# An antibody Fv against a halobacterial output domain-containing protein

Target sequence: MGDELFCGRYVWSSTTPTVAIVNAIAGIENVDPTDLPVTLNTALYDHIDPEALDTLVTTSNDPKLSFAIDEYRIEIDGNQLFIVPDSDW

Starting Fv: VH: QVQLQQSGPEVVKPGASVKMSCKASGYTFTNYWMHWVRQKPGQGLDWIGYIDPEDGETDYDEKFKGKATLTSDTSTSTAYMELSSLRSEDTAVYYCARLKKSDNFVVLSPYWGQGTLVTVSS VL: DIVMTQSPDSLAVSLGERVTMNCKSSQSVFDSDLEINLLAWYQQKPGQSPKLLIYWASRRLSGVPDRFSGSGSGTDFTLTISSVQAEDVAVYYCQQFDEGLTFGGGTKLEIK

Modelled complex:
Amino acid sequence: MGDELFCGRYVWSSTTPTVAIVNAIAGIENVDPTDLPVTLNTALYDHIDPEALDTLVTTSNDPKLSFAIDEYRIEIDGNQLFIVPDSDW
Amino acid sequence: QVQLQQSGPEVVKPGASVKMSCKASGYTFTNYWMHWVRQKPGQGLDWIGYIDPEDGETDYDEKFKGKATLTSDTSTSTAYMELSSLRSEDTAVYYCARLKKSDNFVVLSPYWGQGTLVTVSS
Amino acid sequence: DIVMTQSPDSLAVSLGERVTMNCKSSQSVFDSDLEINLLAWYQQKPGQSPKLLIYWASRRLSGVPDRFSGSGSGTDFTLTISSVQAEDVAVYYCQQFDEGLTFGGGTKLEIK
């Protein structure tokens, strides 16, 4: 299997979940975050409201959530962000 | 699609050297360390060392210091390993594999080359 | 160097049996900054390169059957196959990637 597997640790009051996700995907795709296409932001909006995501995670004591963007599974578990292949088929 | 394509099999005599290649495609070569692993016939996996293609930094397992030399060519996205003073016990399959790690994140890539068989025979 | 020790060296089981194999590291492979174990399990079938099964001790790679599971933390880790199938005949390796890369000696699984 040849898919990328990301794990990162964050302080959500210092880095919002939306910024963390964009930066992580840019790292997986090997591009600068500023070079990511507008379609990534559009894809995120199609699956979750970024402002609602940021608010929910930064105000939660122990956030746990999971959703998909394109081929990626995004998981937030406390202070950890996981981006892995979407395995729900 | 990420691929690590290794050079073909080598048959060499004791005392010779061999240089094998691992050509990377489908990603930015300088963003990942390239690791090398040996597997002798019927035996397990031995880590040899790694190279960081960005600055050429290397590190080796103690038993491979002086035996293996890791280099890379960023213009061709190719990592190389040279094995010197070969003996019959150096007969093995040699793999390349990549990994990226930082203090606050890790990106694990399960991509391995197909392996290069080196046979040392008199 | 971190030494990885696997047990047993080999197993022979009947189809459908549950299999457990163990991996111990000479020092903890838990990364306190990331809060994950930097440990993986590989399957290697004859004539093939190793294939990743389990990463970060317990997460199954996409496409790996759910009969495979990993557990453990720190220095002691376990790979379990809940119901062995014929295609599971292989050598299984644990591997740490905290400091360098080191592998266990492997556990060979056979069907009797």

## The site

Binder residues carry H: (heavy) or L: (light), and unprefixed residues are the target's. Numbering is sequential along each chain. All structures are predicted, and every effect comes from comparing computed interfaces rather than from measurement.

CDR-H3 pairs with a target strand, with H:Asn104, H:Val106 and H:Leu108 making backbone hydrogen bonds to Arg9, Cys7 and Leu5. The light chain covers a hydrophobic face formed by Leu5, Phe6, Cys7 and Phe82. Salt bridges join H:Arg98 to Glu4, L:Glu35 to Arg9, and L:Arg59 to Glu75.

## CDR-H3 and the target's acidic N-terminus

Trial 1 applies H:R98G, H:N104I, H:Y111H and L:Y55F to the starting design, the first incumbent. H:Arg98 bridges to Glu4, H:Asn104 pairs with Arg9, H:Tyr111 grazes Asp3, and L:Tyr55 rests on Leu5. With these edits introduced, predicted affinity falls. The variant has no reliable placement, so its contacts are unknown, but losing the salt bridge is a plausible cost.

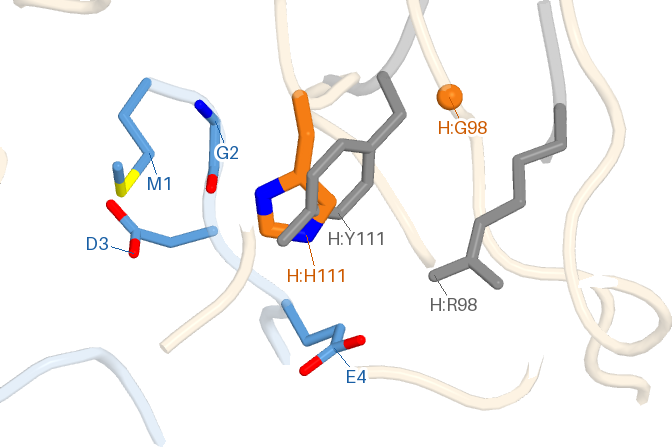
H:Y111H and H:R98G near Asp3 and Glu4, with old side chains gray, new ones orange and target residues blue. Each close-up shows one of several predicted models, with close polar atoms joined by dashes; the text follows the consensus of the predictions, so the two can differ.

Trial 2 combines H:R98F, H:Y111R, L:L34Y and L:R59S. Besides the heavy positions facing Glu4 and Asp3, it alters L:Leu34, whose backbone bonds to Gln80, and L:Arg59, which contacts Glu75 and Phe82. For this variant, modelled binding strength shrinks sharply. No dependable pose emerges, perhaps because both chains give up a salt-bridging arginine.

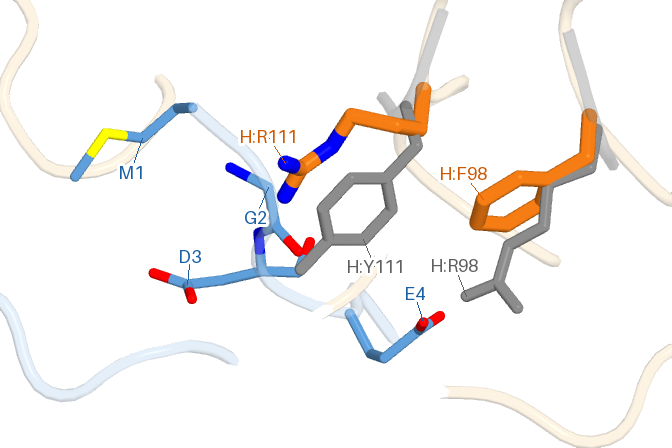
H:Y111R and H:R98F near Asp3 and Glu4, overlaid on the incumbent's pose.

Trial 3 makes H:V107L and H:Y111D, where valine lies against Glu4 and tyrosine skims Asp3. The variant is predicted to be strongly affinity-lowering. Its contacts are unresolved, but aspartate may repel the acidic N-terminus, and leucine may crowd the paired strands.

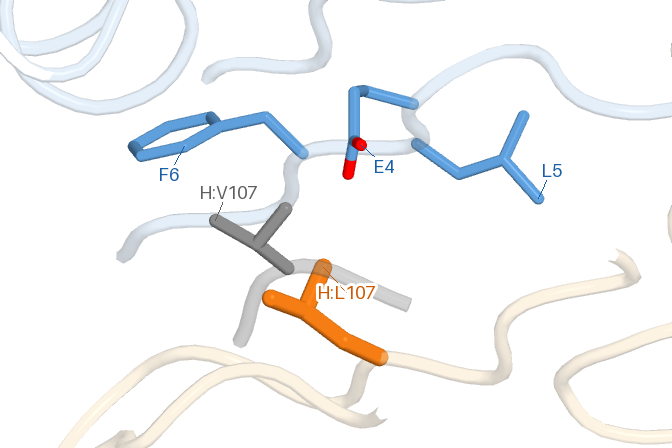
H:V107L beside Glu4, Leu5 and Phe6, overlaid on the incumbent's pose.

Trial 4 pairs H:P110Y with L:I36E. The proline brushes Asp3, and the isoleucine covers Cys7. The model indicates severely impaired binding and leaves the arrangement uncertain. Burying a carboxylate against Cys7 would be costly, and removing proline could reshape CDR-H3.

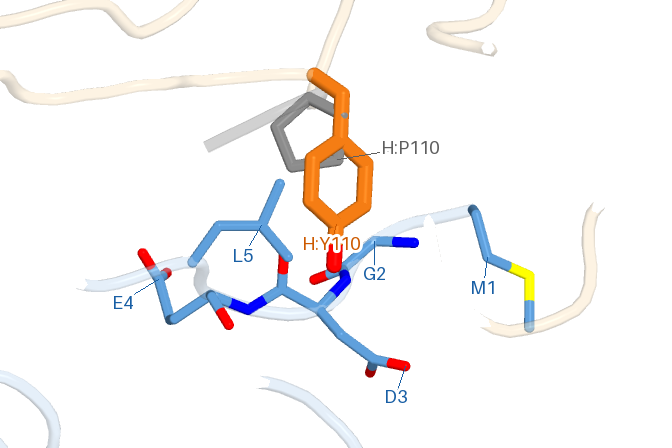
H:P110Y near Met1 through Leu5, overlaid on the incumbent's pose.

## Around target Leu5 and Phe6

Trial 5 introduces H:L108V, L:L34F, L:I36Q and L:Y55L. H:Leu108 and L:Tyr55 both contact Leu5, while L:Leu34 bonds to Gln80 and L:Ile36 meets Cys7. Expected affinity is greatly diminished versus the incumbent. No clear binding mode remains. Smaller side chains around Leu5 and a polar one at Cys7 may leave the hydrophobic face poorly covered.

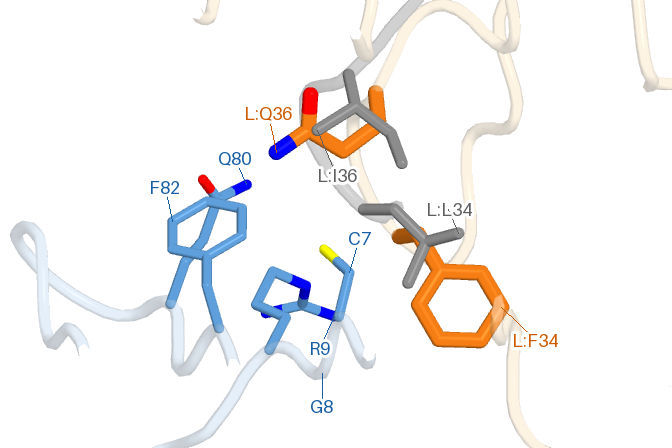
L:L34F and L:I36Q with Cys7, Arg9, Gln80 and Phe82.

Trial 6 tests H:S109G alone, at a serine in slight contact with Glu4. After this edit, computed affinity is lower, and the pose is uncertain. So faint a contact hardly explains the loss; glycine may instead make the loop too flexible.

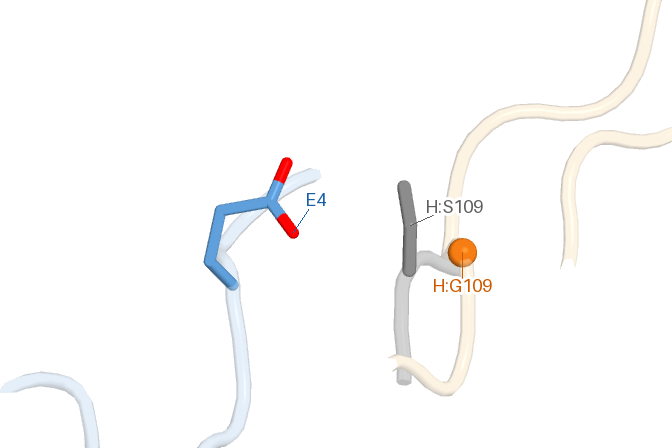
H:S109G near Glu4, overlaid on the incumbent's pose.

Trial 7 combines H:F105Q, H:S109A, H:Y111H and L:Y55W. H:Phe105 lies against Phe6 and L:Tyr55 against Leu5, while the other two graze Glu4 and Asp3. With these introduced, predicted affinity drops. The complex is poorly defined, though trading aromatic packing for a polar glutamine could contribute.

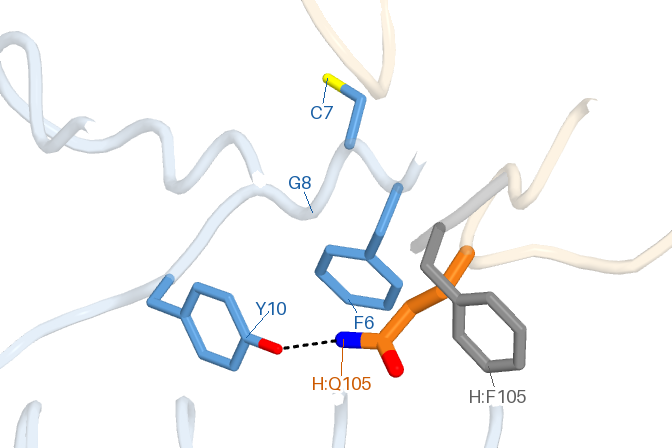
H:F105Q with Phe6, Cys7, Gly8 and Tyr10.

Trial 8 isolates L:Y55M, at the framework tyrosine on Leu5. For this variant, modelled binding strength shrinks. Its new contacts cannot be assigned reliably, but a flexible methionine probably fits here less well than the flat tyrosine ring.

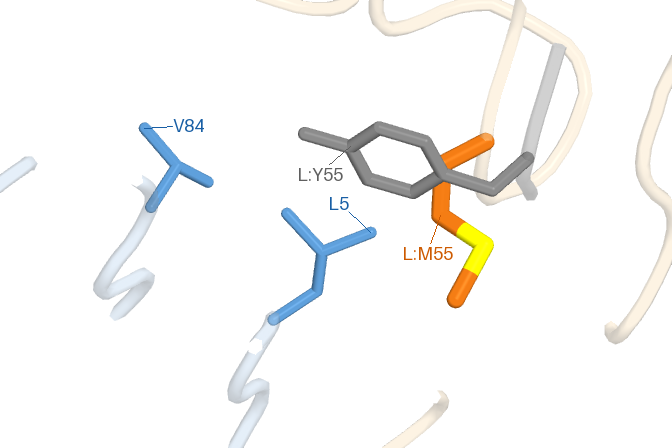
L:Y55M beside Leu5 and Val84.

## Around target Cys7, and the outlying CDR-L3

Trial 9 makes H:Y111H and L:I36L, where tyrosine only just reaches Asp3 and isoleucine covers Cys7. The pair is predicted to be affinity-enhancing, and the variant becomes the incumbent. H:His111 sits against Asp3 and hydrogen-bonds to it, while L:Leu36 touches Phe82 as well as Cys7. A compact donor plausibly suits the carboxylate, and leucine's different branching may extend the hydrophobic fit. Neither edit is isolated, although the earlier losses involving H:Y111H may well stem from its companions.

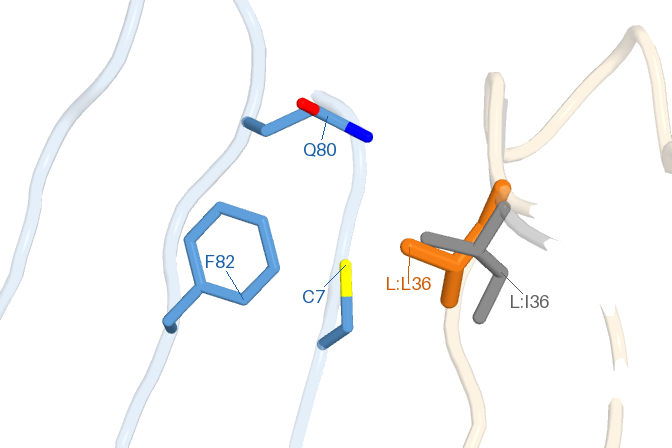
L:I36L with Cys7, Gln80 and Phe82.

Trial 10 applies H:F105W, H:V106L, H:V107L and L:S32A. In the incumbent, H:Phe105 meets Phe6, H:Val106 pairs with Cys7, H:Val107 contacts Glu4 and Phe6, and L:Ser32 brushes Arg9. The model returns greatly impaired binding, without a trustworthy pose. Enlarging three consecutive side chains may disrupt the strand pairing.

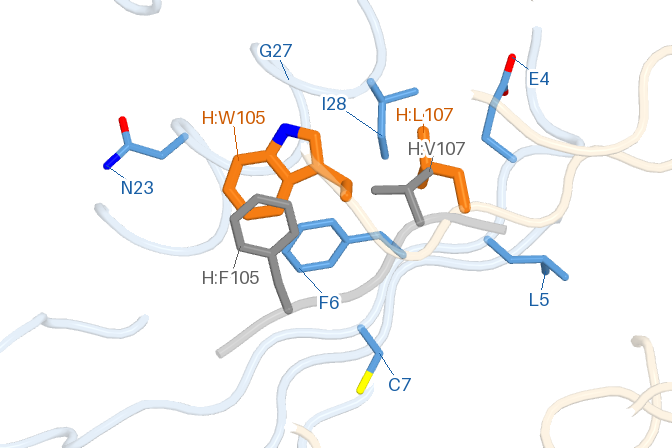
H:V107L and H:F105W near Glu4, Phe6, Gly27 and Ile28.

Trial 11 tests L:L101M, at a CDR-L3 residue with no persistent target contact. Predicted affinity improves over the incumbent, and the edit is carried forward. Methionine makes no lasting contact either, so the contacts do not explain the gain.

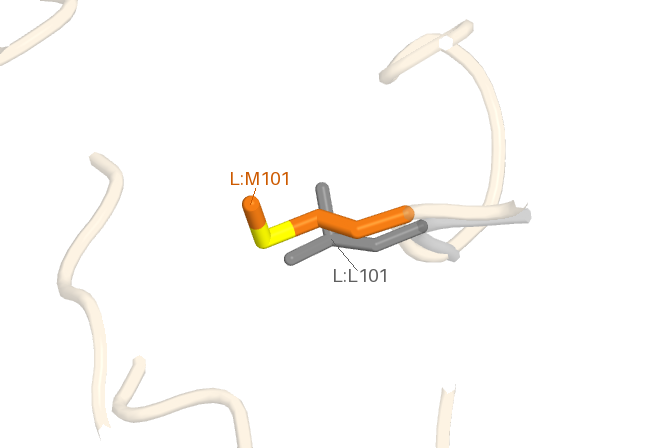
L:L101M, with no target residue near enough to draw.

## The hydrophobic face and its rim

Trial 12 combines H:F105W, L:D33R, L:Y55I and L:W56L. H:Phe105 touches Phe6, the L:Asp33 backbone bonds to Arg9, L:Tyr55 now meets Leu5 and Val84, and L:Trp56 spans Leu5, Phe6, Cys7 and Phe82. After these edits, computed affinity is much lower.

H:Trp105 keeps Phe6, but L:Arg33 merely grazes the like-charged Arg9, L:Ile55 loses Val84, and L:Leu56 loses Leu5 and Phe6. Although L:Leu36 gains Gln80, L:Leu61 leaves Leu5 and H:Thr28 loses its backbone bond to Asn30. Thinner aromatic cover and charge repulsion are both likely contributors.

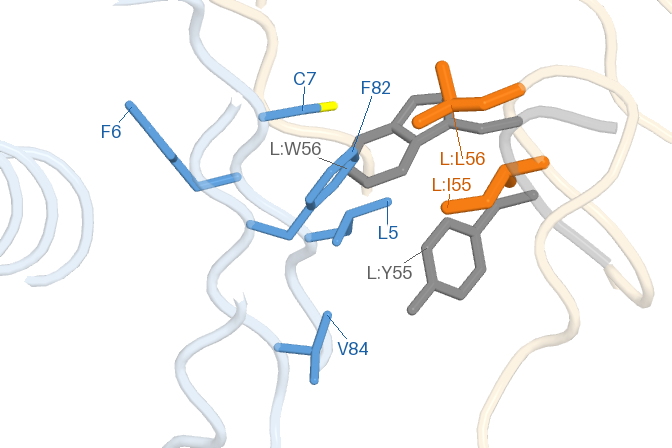
L:W56L and L:Y55I with Leu5, Phe6, Cys7, Phe82 and Val84.

Trial 13 introduces H:G26Y, H:F105M, L:L34I and L:Y55L. In that order, the old residues skim Asn30, lie on Phe6, bond to Gln80, and cover Leu5 and Val84. With these introduced, predicted affinity falls steeply. The binder cannot be placed with certainty; lost aromatic packing or a distorted CDR-H1 could be responsible.

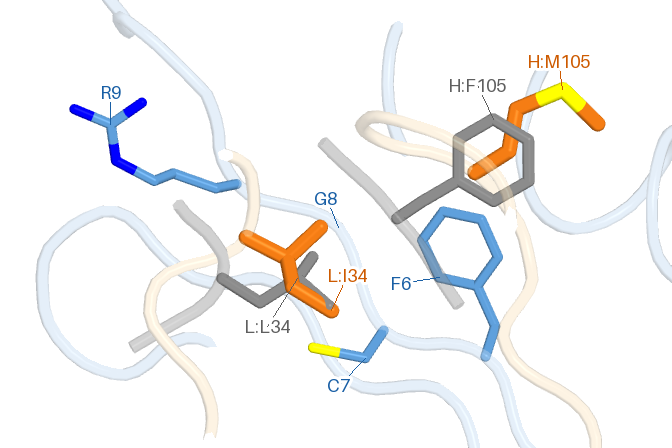
L:L34I and H:F105M along Phe6 through Arg9.

Trial 14 makes H:T28E, H:F105M, L:L36F and L:Y55P. H:Thr28 hydrogen-bonds to Asn30, H:Phe105 meets Phe6, L:Leu36 covers Cys7 and Phe82, and L:Tyr55 covers Leu5 and Val84. For this variant, modelled binding weakens. H:Glu28 holds Asn30 by its backbone alone, H:Met105 retains Phe6, L:Phe36 adds Gln80, and L:Pro55 loses Val84. The added packing apparently fails to offset the losses.

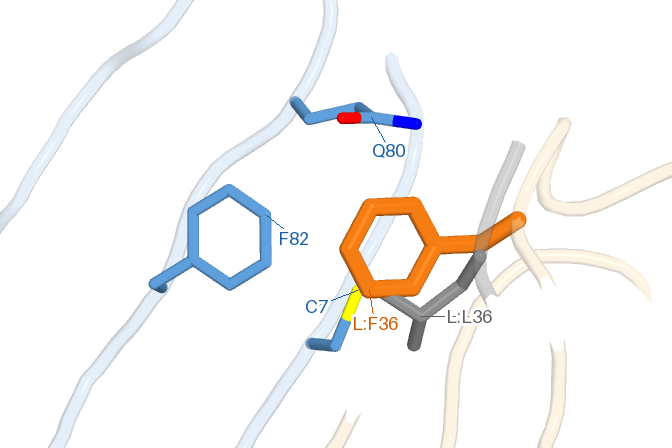
L:L36F with Cys7, Gln80 and Phe82.

Trial 15 combines H:K101R, H:V106I, H:H111S and L:D98L. H:Val106 pairs with Cys7 and H:His111 engages Asp3, whereas H:Lys101 and L:Asp98 lack consistent target contacts. The set is predicted to be affinity-enhancing and is kept.

H:Ile106 preserves the pairing, H:Ser111 bonds to Asp3 through both backbone and side chain, and the other two still make no regular contact. In CDR-H1, H:Thr28 trades its backbone bond to Asn30 for packing, while H:Asn31 settles against Asn30 and bonds to the Gly27 backbone. Serine's hydrogen bonding and isoleucine's strand-favoring shape may help, but no single edit can be credited.

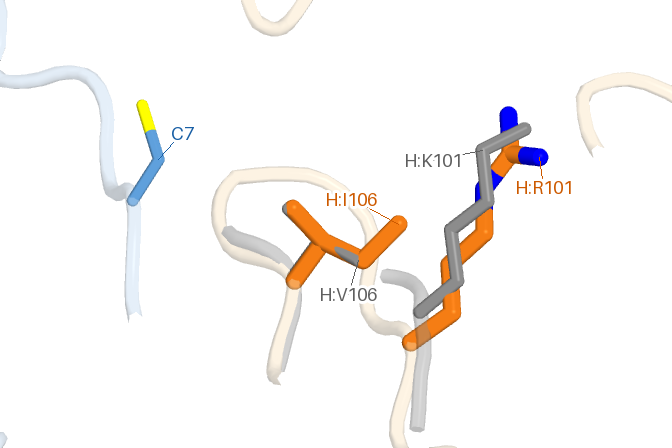
H:V106I and H:K101R, shown with Cys7.

## The whole interface

The best design is that of trial 15, predicted to bind far better than the start. It carries H:K101R, H:V106I, H:Y111S, L:I36L, L:D98L and L:L101M.

Final Fv: VH: QVQLQQSGPEVVKPGASVKMSCKASGYTFTNYWMHWVRQKPGQGLDWIGYIDPEDGETDYDEKFKGKATLTSDTSTSTAYMELSSLRSEDTAVYYCARLKRSDNFIVLSPSWGQGTLVTVSS VL: DIVMTQSPDSLAVSLGERVTMNCKSSQSVFDSDLELNLLAWYQQKPGQSPKLLIYWASRRLSGVPDRFSGSGSGTDFTLTISSVQAEDVAVYYCQQFLEGMTFGGGTKLEIK

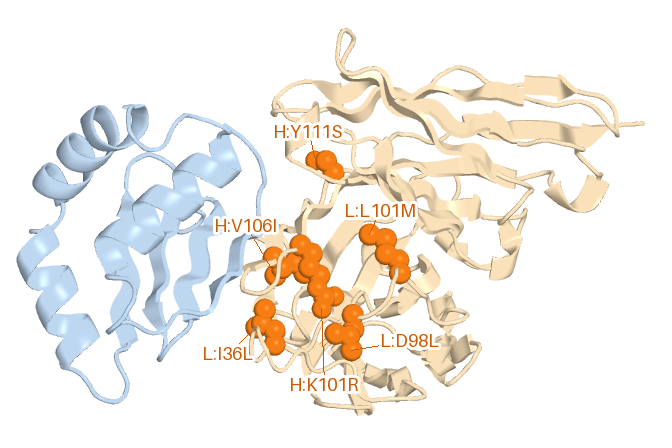
The final complex, with the target pale blue, the binder pale orange and side chains that differ from the start as orange spheres.

The predictions favor a CDR-H3 that pairs with the target strand through H:Asn104, H:Ile106 and H:Leu108, with H:Phe105 and H:Val107 against Phe6. The acidic Asp3 and Glu4 appear to want a positive charge at H:98 and a compact hydrogen-bond donor at H:111. On the hydrophobic face, the favored designs keep aromatic L:Tyr55 and L:Trp56 and an aliphatic L:Leu36, flanked by salt bridges from L:Glu35 and L:Arg59.

Glycine at H:109 and methionine at L:55 each lower predicted affinity on their own, and every variant replacing L:Tyr55 fares worse. More tentatively, since the evidence comes from combined edits, the predictions argue against removing the salt bridges, placing like charges near Asp3 or Arg9, making L:36 polar, or putting leucine at H:106 or H:107.